# Designing a minibinder for a Nocardia DUF397 domain-containing protein

Target sequence: MTPTIRPRWTISSHSGGNGGECVEVDLVSDPVRIRDTKFQRNPRNKGKAQPQIAVPANLWPEVCNLAVSMVSRQVSDALSVTIHPDGSATFSGRQATLFYTPAEMDAFAKGVVDGEFDLS

Starting binder: NLLNLHFSGGFTEADRERLAERILEENPEYKKFREDLLDPLKAYSKYYRELYQAGDYEAARKAFKRIIKKALQNLEMLHARAQ

The two are predicted to dock like this:
């Protein structure tokens, strides 16, 4: 019998000044999971499963580095990070594609620098 | 330094710098080193400077410790890919 483990979603402390537009990260699970808060804000999405991207824990530091340095890369078969000229980003995985505004990426990067998204 | 040996004499300083950057950009090992180590550390250092200039010295000290931790993590990541 597999124990039921609920994800724990972490948001950058720098996001509060931007009205809740956030990169959300489940750092407790392996693989790490990424989603965005904008999906649930749309009433048409009420009750729908929120799209997520899975990142193996050993690749998570690379993803964080790309966000901080604003560098595009195909990280693995399962994930690419594309940084756009305006500072927004597209994270593309096999299960989902997520788009983050420049403000969301800035808040995420500052959270990374603060250690808020470190794995143990 | 092989990059210095390829193109000497007959160029302006600006021409040398432009050519050196292009040669380095085409070297995948340098590109990886820059993206995995140098660029992230530059970004962390910018954050440290902003905190220090704002007078938030406790946060600046904490950020400096994170620069060291991230440098070690980035070096380990580069080492793991070389294995």
């Amino acid at each position: 019998m597999t124990p039921t483990i609920r994800p724990r979603w972490t948001i950058s402390s720098h996001s509060g000044g931007n009205g809740g537009e956030c990169v959300e990260v489940d750092l407790v699970s392996d693989p790490v999971r990424i989603r965005d808060t904008k999906f649930q804000r749309n009433p048409r999405n009420k009750g729908k499963a929120q799209p997520q991207i899975a990142v193996p824990a050993n690749l998570w530091p690379e993803v964080c580095n790309l966000a901080v340095s604003m560098v595009s890369r195909q990280v693995s078969d399962a994930l690419s990070v594309t940084i756009h000229p305006d500072g927004s980003a597209t994270f593309s995985g096999r299960q989902a594609t997520l788009f983050y505004t420049p403000a969301e990426m800035d808040a995420f990067a500052k959270g990374v620098v603060d250690g808020e998204f470190d794995l143990s | 330094n092989l990059l210095n040996l390829h193109f000497s004499g007959g160029f302006t300083e600006a021409d040398r710098e432009r050519l050196a950057e292009r040669i380095l950009e085409e070297n995948p090992e340098y590109k990886k080193f820059r993206e995995d180590l140098l660029d992230p550390l530059k970004a962390y250092s910018k954050y440290y400077r902003e905190l220090y200039q704002a007078g938030d010295y406790e946060a600046a000290r904490k950020a400096f410790k994170r620069i060291i931790k991230k440098a070690l993590q980035n070096l380990e990541m580069l080492h793991a890919r070389a294995q």

Every gain, loss or unchanged result described here, like every structure, is computed rather than measured.

## Design 1: D36→E/Y44→F/Y47→L/K70→E

Does D36→E/Y44→F/Y47→L/K70→E do anything to binding?

Prediction: Yes, it weakens it. Three mutations lie in binder helix 3, and the fourth reverses a charge in helix 4. Neither sequence docks convincingly, so contacts cannot explain the drop. The starting binder remains the incumbent.

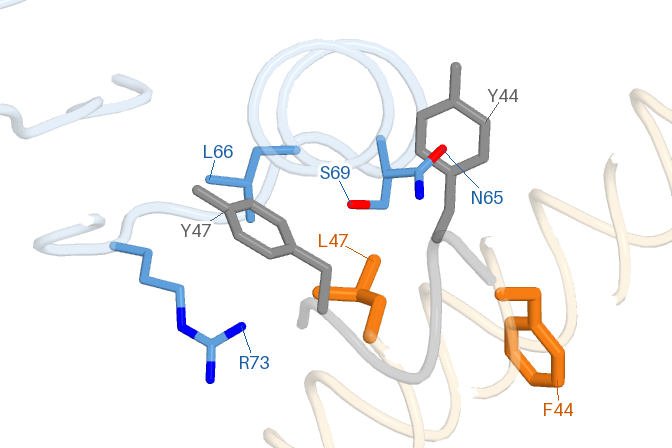
Y47→L and Y44→F near target N65, L66, S69 and R73, with the old binder overlaid on the new pose (old side chains gray, new orange, target blue). Each close-up shows one of several predicted models, with close polar atoms joined by dashes; some don't hold up in repeat predictions, and the text doesn't count them.

## Design 2: Y47→I/R66→V

Can I order Y47→I/R66→V without worrying about losing binding?

Prediction: No, binding likely drops. Branched hydrophobic side chains replace a helix 3 aromatic and a helix 4 charge. Placement remains uncertain, leaving the cause unknown, and the incumbent stays.

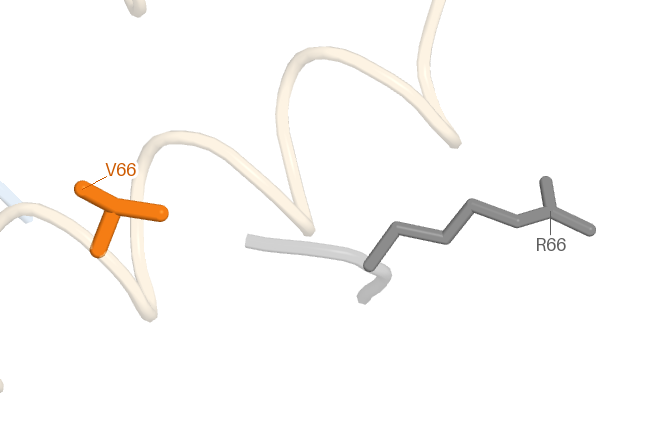
R66→V, with no target residue near enough to draw.

## Design 3: P40→L/R61→E/N74→T

Does P40→L/R61→E/N74→T strengthen the binder's hold?

Prediction: Yes, it strengthens binding, and a credible pose appears. Binder L40 rests against target N65, T74 hydrogen-bonds to that same residue, and E61 makes no lasting contact. Removing proline may also steady helix 3, though no mutation is tested alone. This becomes the incumbent.

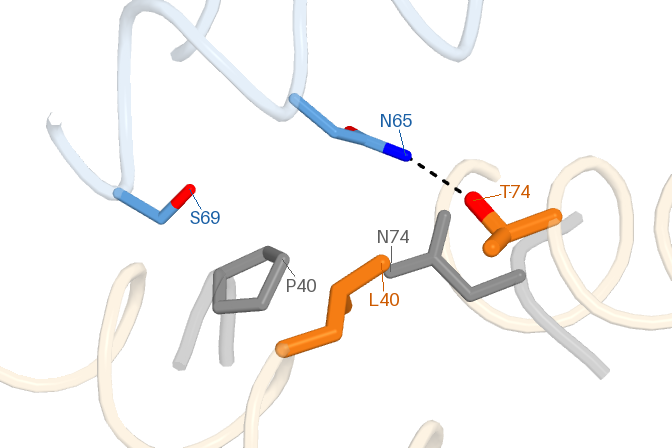
P40→L and N74→T with target N65 and S69.

## Design 4: Y47→K/A63→V

Is there any binding benefit from Y47→K/A63→V?

Prediction: None, it is a major liability. In the incumbent, Y47 covers target V68, A109, K110 and V113, while A63 in helix 4 only grazes V113. The variant has no reliable pose, perhaps because lysine gives up the ring's broad surface. Both mutations are discarded.

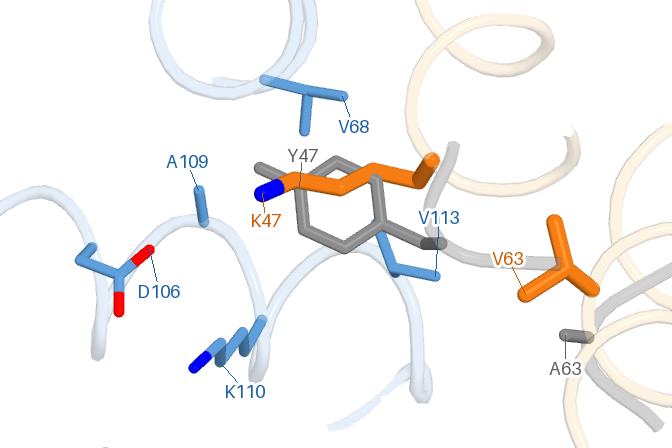
Y47→K and A63→V with target V68, A109, K110 and V113.

## Design 5: L40→A/Y44→F/R81→L

Does L40→A/Y44→F/R81→L cost us any binding?

Prediction: Yes, a great deal. The mutations shorten the leucine against target N65, remove the tyrosine hydroxyl that bonds to N65, and take away binder R81's salt bridge to target E62 and hydrogen bond to V75's backbone. Any of these could explain why docking becomes uncertain. The incumbent stands.

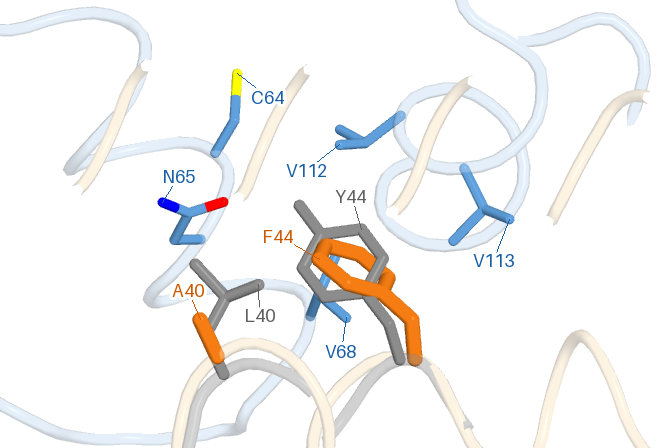
Y44→F and L40→A on the earlier pose, near target N65, V68 and V113.

## Design 6: R66→M/K70→I

Does R66→M/K70→I affect binding at all?

Prediction: Yes, it weakens it sharply. Binder R66 hydrogen-bonds to the backbone of target D114, and K70 pairs with target D118. Hydrophobic side chains can do neither, which may be why no dependable pose survives. The incumbent keeps both charges.

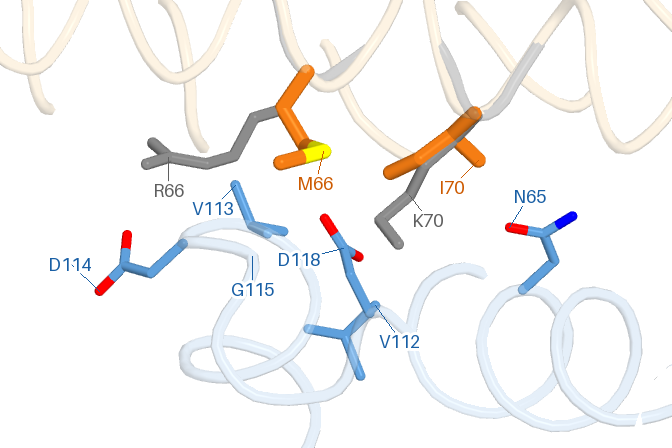
K70→I and R66→M on the earlier pose, near target V112, D114 and D118.

## Design 7: L40→N/K69→L/R81→F

Can I order L40→N/K69→L/R81→F and expect to keep binding?

Prediction: No, binding likely falls steeply, with no clear docking. Binder K69 only brushes target D118, so the likelier causes are a polar residue replacing L40 and a ring that cannot form R81's salt bridge to target E62. Nothing carries forward.

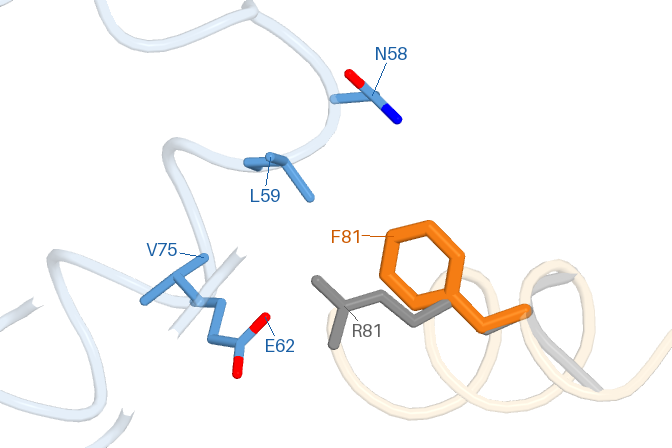
R81→F on the earlier pose, near target E62 and V75.

## Design 8: Y44→F/Y47→K

Does Y44→F/Y47→K tighten the grip on the target?

Prediction: No, binding gets much weaker and the pose becomes doubtful. Both helix 3 tyrosines lie against target V68 and V113. Phenylalanine keeps one ring but cannot hydrogen-bond to target N65, while lysine removes the other. Their separate effects are unresolved, and the incumbent stays.

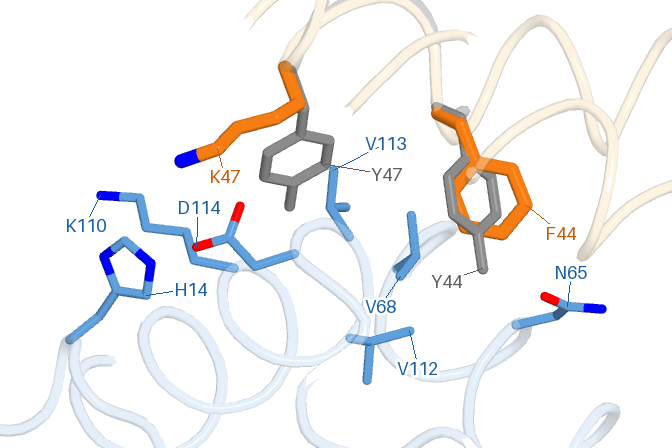
Y47→K and Y44→F on the earlier pose, near target N65, V68, K110 and V113.

## Design 9: A63→V/T74→H

Does binding benefit from A63→V/T74→H?

Prediction: Yes, it benefits. Valine packs against target V113, which alanine scarcely reached. Histidine gives up threonine's hydrogen bond and only skims target N65, so better hydrophobic packing is a plausible source of the gain. This also casts suspicion on Y47→K in design 4. The pair enters the incumbent.

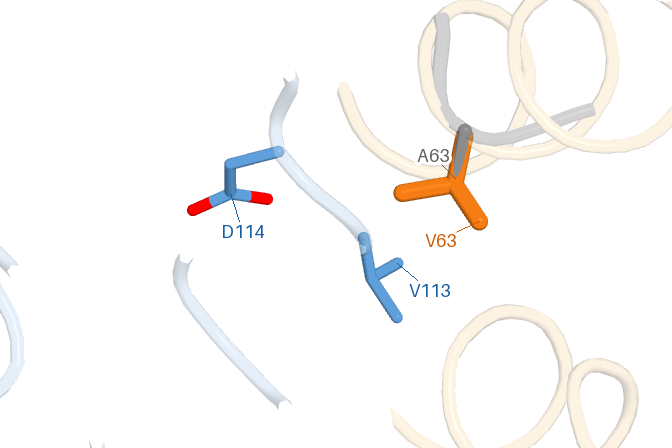
A63→V with target V113 and D114.

## Design 10: K31→R/D39→A/Y47→R/L51→K

Does K31→R/D39→A/Y47→R/L51→K cost anything in binding?

Prediction: No, it gains binding. Binder R47 keeps tyrosine's packing against target K110 and V113, loses V68, and joins K51 in salt bridges to target D114. Binder A39 now touches target S69, while R31, in a loop, stays clear of the target.

Elsewhere, binder D36 pairs with target R73 and L40 reaches V68, although Y44 loses its hydrogen bond. Position 47 can evidently carry a positive charge in this setting, despite the earlier lysine designs. Better charge matching may explain the gain, and all four mutations join the incumbent.

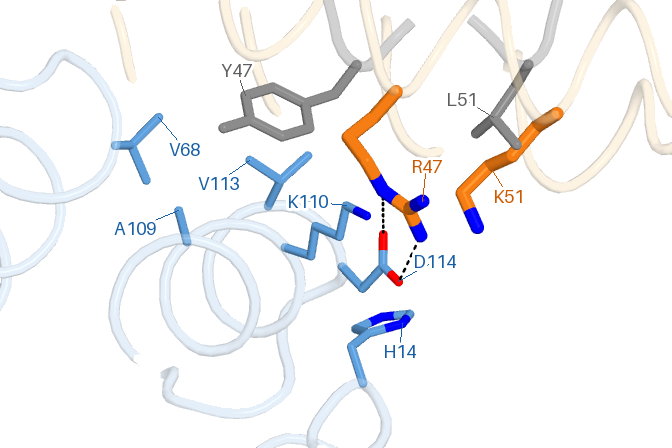
Y47→R and L51→K with target K110, V113 and D114.

## Design 11: A39→D/L40→F

Does A39→D/L40→F make any difference to binding?

Prediction: Yes, it weakens it. Aspartate loses alanine's contact with target S69, and phenylalanine touches only N65, where leucine spanned target N65, V68 and S69. Binder Y44 regains its hydrogen bond, but the D36 salt bridge and V63 packing disappear. The larger ring may shift the fit. The incumbent is unchanged.

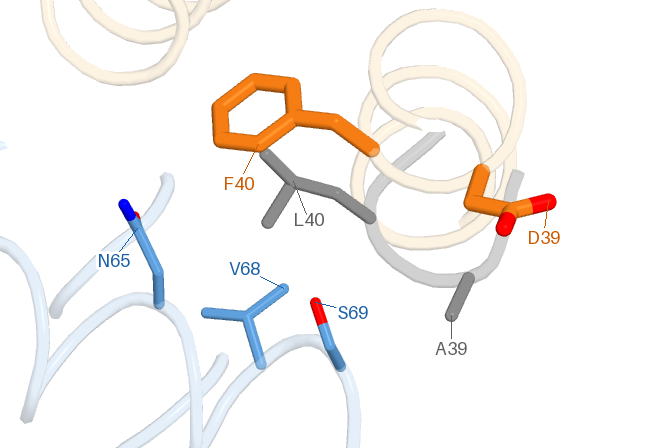
L40→F and A39→D with target N65, V68 and S69.

## Design 12: L40→N/R81→G

Can I order L40→N/R81→G without risking binding?

Prediction: No, expect a large drop and no trustworthy pose. Asparagine is a shorter, polar substitute for the leucine on target N65, V68 and S69. Glycine removes the salt bridge to target E62 and may loosen the end of helix 4. The incumbent remains.

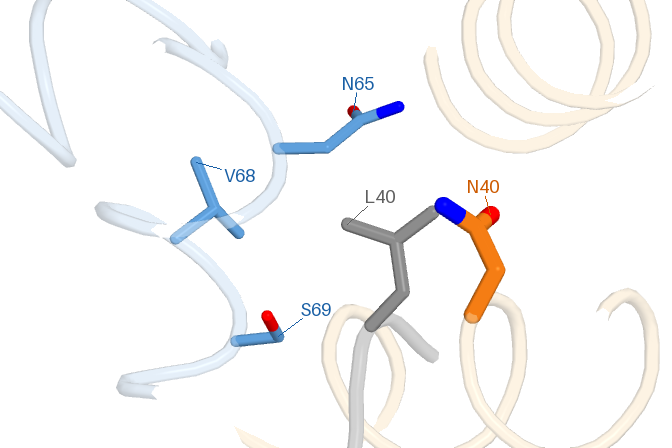
L40→N with target N65, V68 and S69.

## Design 13: Y44→E/R66→N

Does Y44→E/R66→N strengthen the hold on the target?

Prediction: No, binding is far weaker, and docking is unresolved. Glutamate puts a charge where tyrosine covered target V68 and V113. Asparagine lacks the charge, and probably the reach, that lets binder R66 engage both target D118 and the V112 and V113 backbone. Neither is kept.

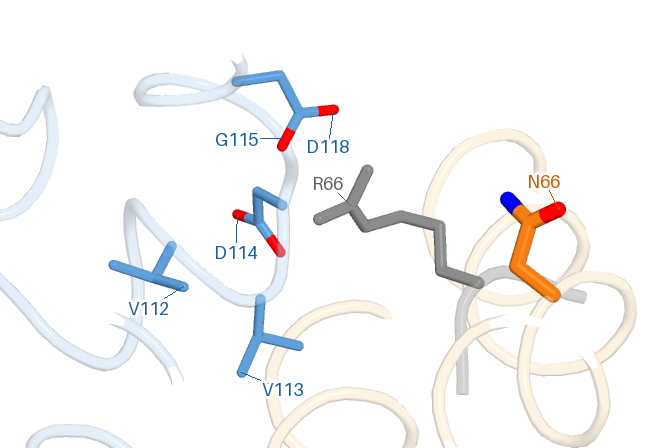
R66→N on the earlier pose, near target V112, V113 and D118.

## Design 14: L40→E/Y44→E/Q73→E/R81→Y

Is any binding gained from L40→E/Y44→E/Q73→E/R81→Y?

Prediction: None, the loss is severe and the pose unreliable. Binder Q73 has no persistent contact, but L40 and Y44 both pack against target V68, where charges would probably be costly to bury. Tyrosine also forfeits the salt bridge to target E62. The incumbent holds.

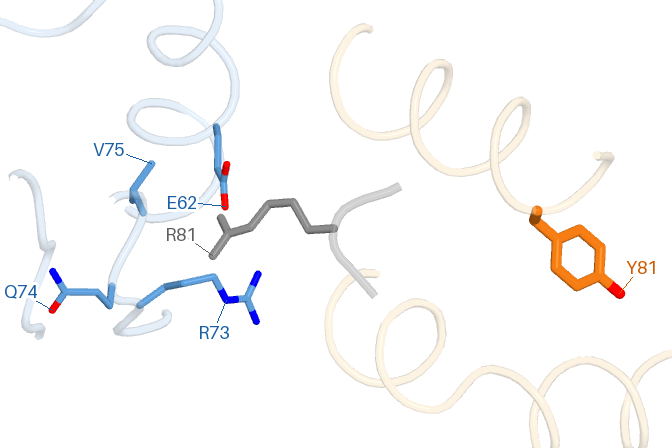
R81→Y on the earlier pose, near target E62, R73, Q74 and V75.

## Design 15: D36→E/A39→D/K51→L/V63→A

Does D36→E/A39→D/K51→L/V63→A sacrifice any binding?

Prediction: Yes, much is lost, along with a believable pose. Three reversions change residues that pack against target S69 and V113 or pair with D114. Glutamate keeps the charge facing target R73 but lengthens the side chain. The losses may add up, and the incumbent is retained.

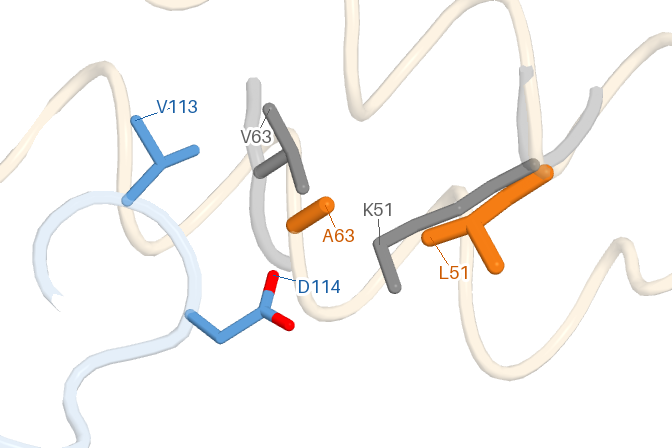
V63→A and K51→L with target V113 and D114.

## Design 16: A39→S/R66→Q/L78→P/R81→T

Does A39→S/R66→Q/L78→P/R81→T change binding?

Prediction: Yes, it weakens it greatly, leaving placement uncertain. The arginines paired with target D118 and E62 both become neutral. Binder L78 hardly meets target R73, but proline could disrupt helix 4, and serine adds polarity beside target S69. None is adopted.

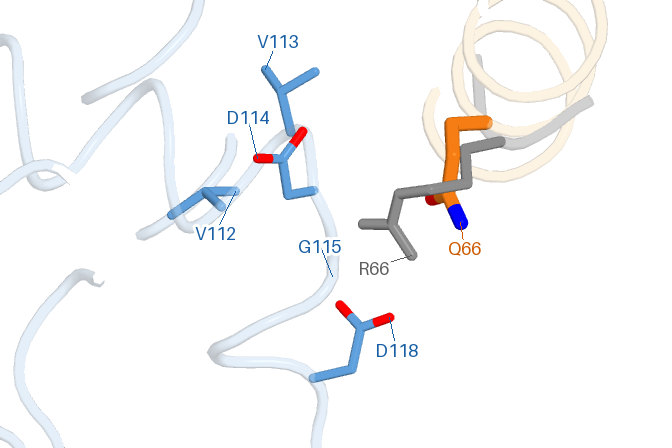
R66→Q with target V112, V113, D114 and D118.

## Design 17: R16→A/A43→G

Can I order R16→A/A43→G without fear of weaker binding?

Prediction: Yes, binding should improve. Position 16, in helix 2, has no steady target contact either way, and glycine at 43 reduces packing against target V68 to a light touch. Binder R47 switches its salt bridge from target D114 to D106, E50 approaches the like-charged D106, and R66 loses some packing. These contacts do not clearly explain the gain. This is the new incumbent.

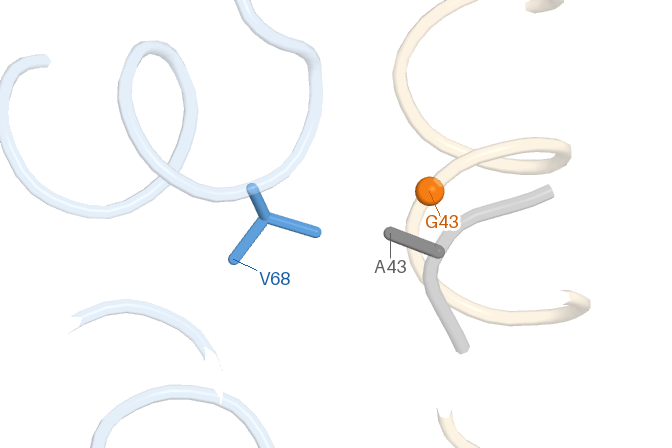
A43→G with target V68.

## Design 18: L40→F/M77→L/L78→A/R81→Y

Does L40→F/M77→L/L78→A/R81→Y give a firmer hold?

Prediction: No, binding gets much weaker. Binder L77 still packs against target E62, and A78 remains marginal. Tyrosine lies against target V75 and S76 but loses arginine's salt bridge to E62, while F40 misses target V68. Binder Y44 also leaves target V113. New contacts from binder K70 and H74 apparently cannot compensate, and the incumbent stays.

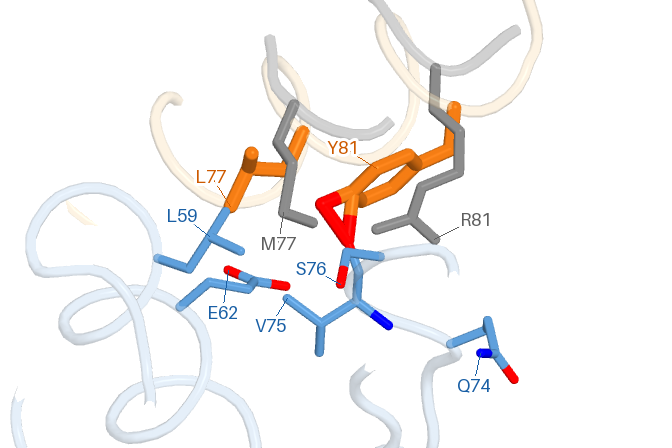
R81→Y and M77→L near target E62, V75 and S76, with the old binder overlaid on the new pose.

## What the predictions favor

Design 17 is the best overall, with a confidently modelled interface and far better predicted binding than the start.

Final binder: NLLNLHFSGGFTEADAERLAERILEENPEYRKFREDLLALLKGYSKRYREKYQAGDYEAAEKVFKRIIKKALQHLEMLHARAQ

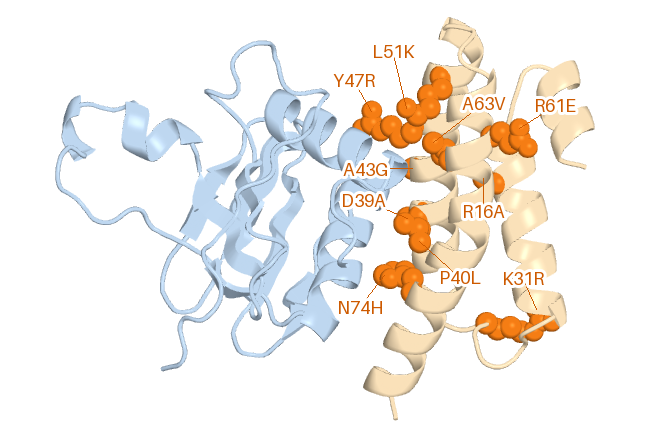
The final complex, with the target pale blue, the binder pale orange and side chains that differ from the start as orange spheres.

Because mutations come in groups, preferences at individual positions are inferences. The predictions favor hydrophobic packing from binder helices 3 and 4: leucine at 40 against target N65, V68 and S69, tyrosine at 44 over V68 and V113, and valine at 63 against V113. Binder H74 and M77 add contacts with target N65 and E62, respectively, and positions 39 and 43 are small.

Around this core, the predictions favor complementary charges. Binder R47 pairs with target D106, K51 with D114, R66 and K70 with D118, R81 with E62, and D36 with R73. Binder R66 also hydrogen-bonds to the target backbone.

They argue against polar or aromatic replacements for binder L40, acids at 39 or 44, proline within the helices, and neutral substitutes for R66 or R81.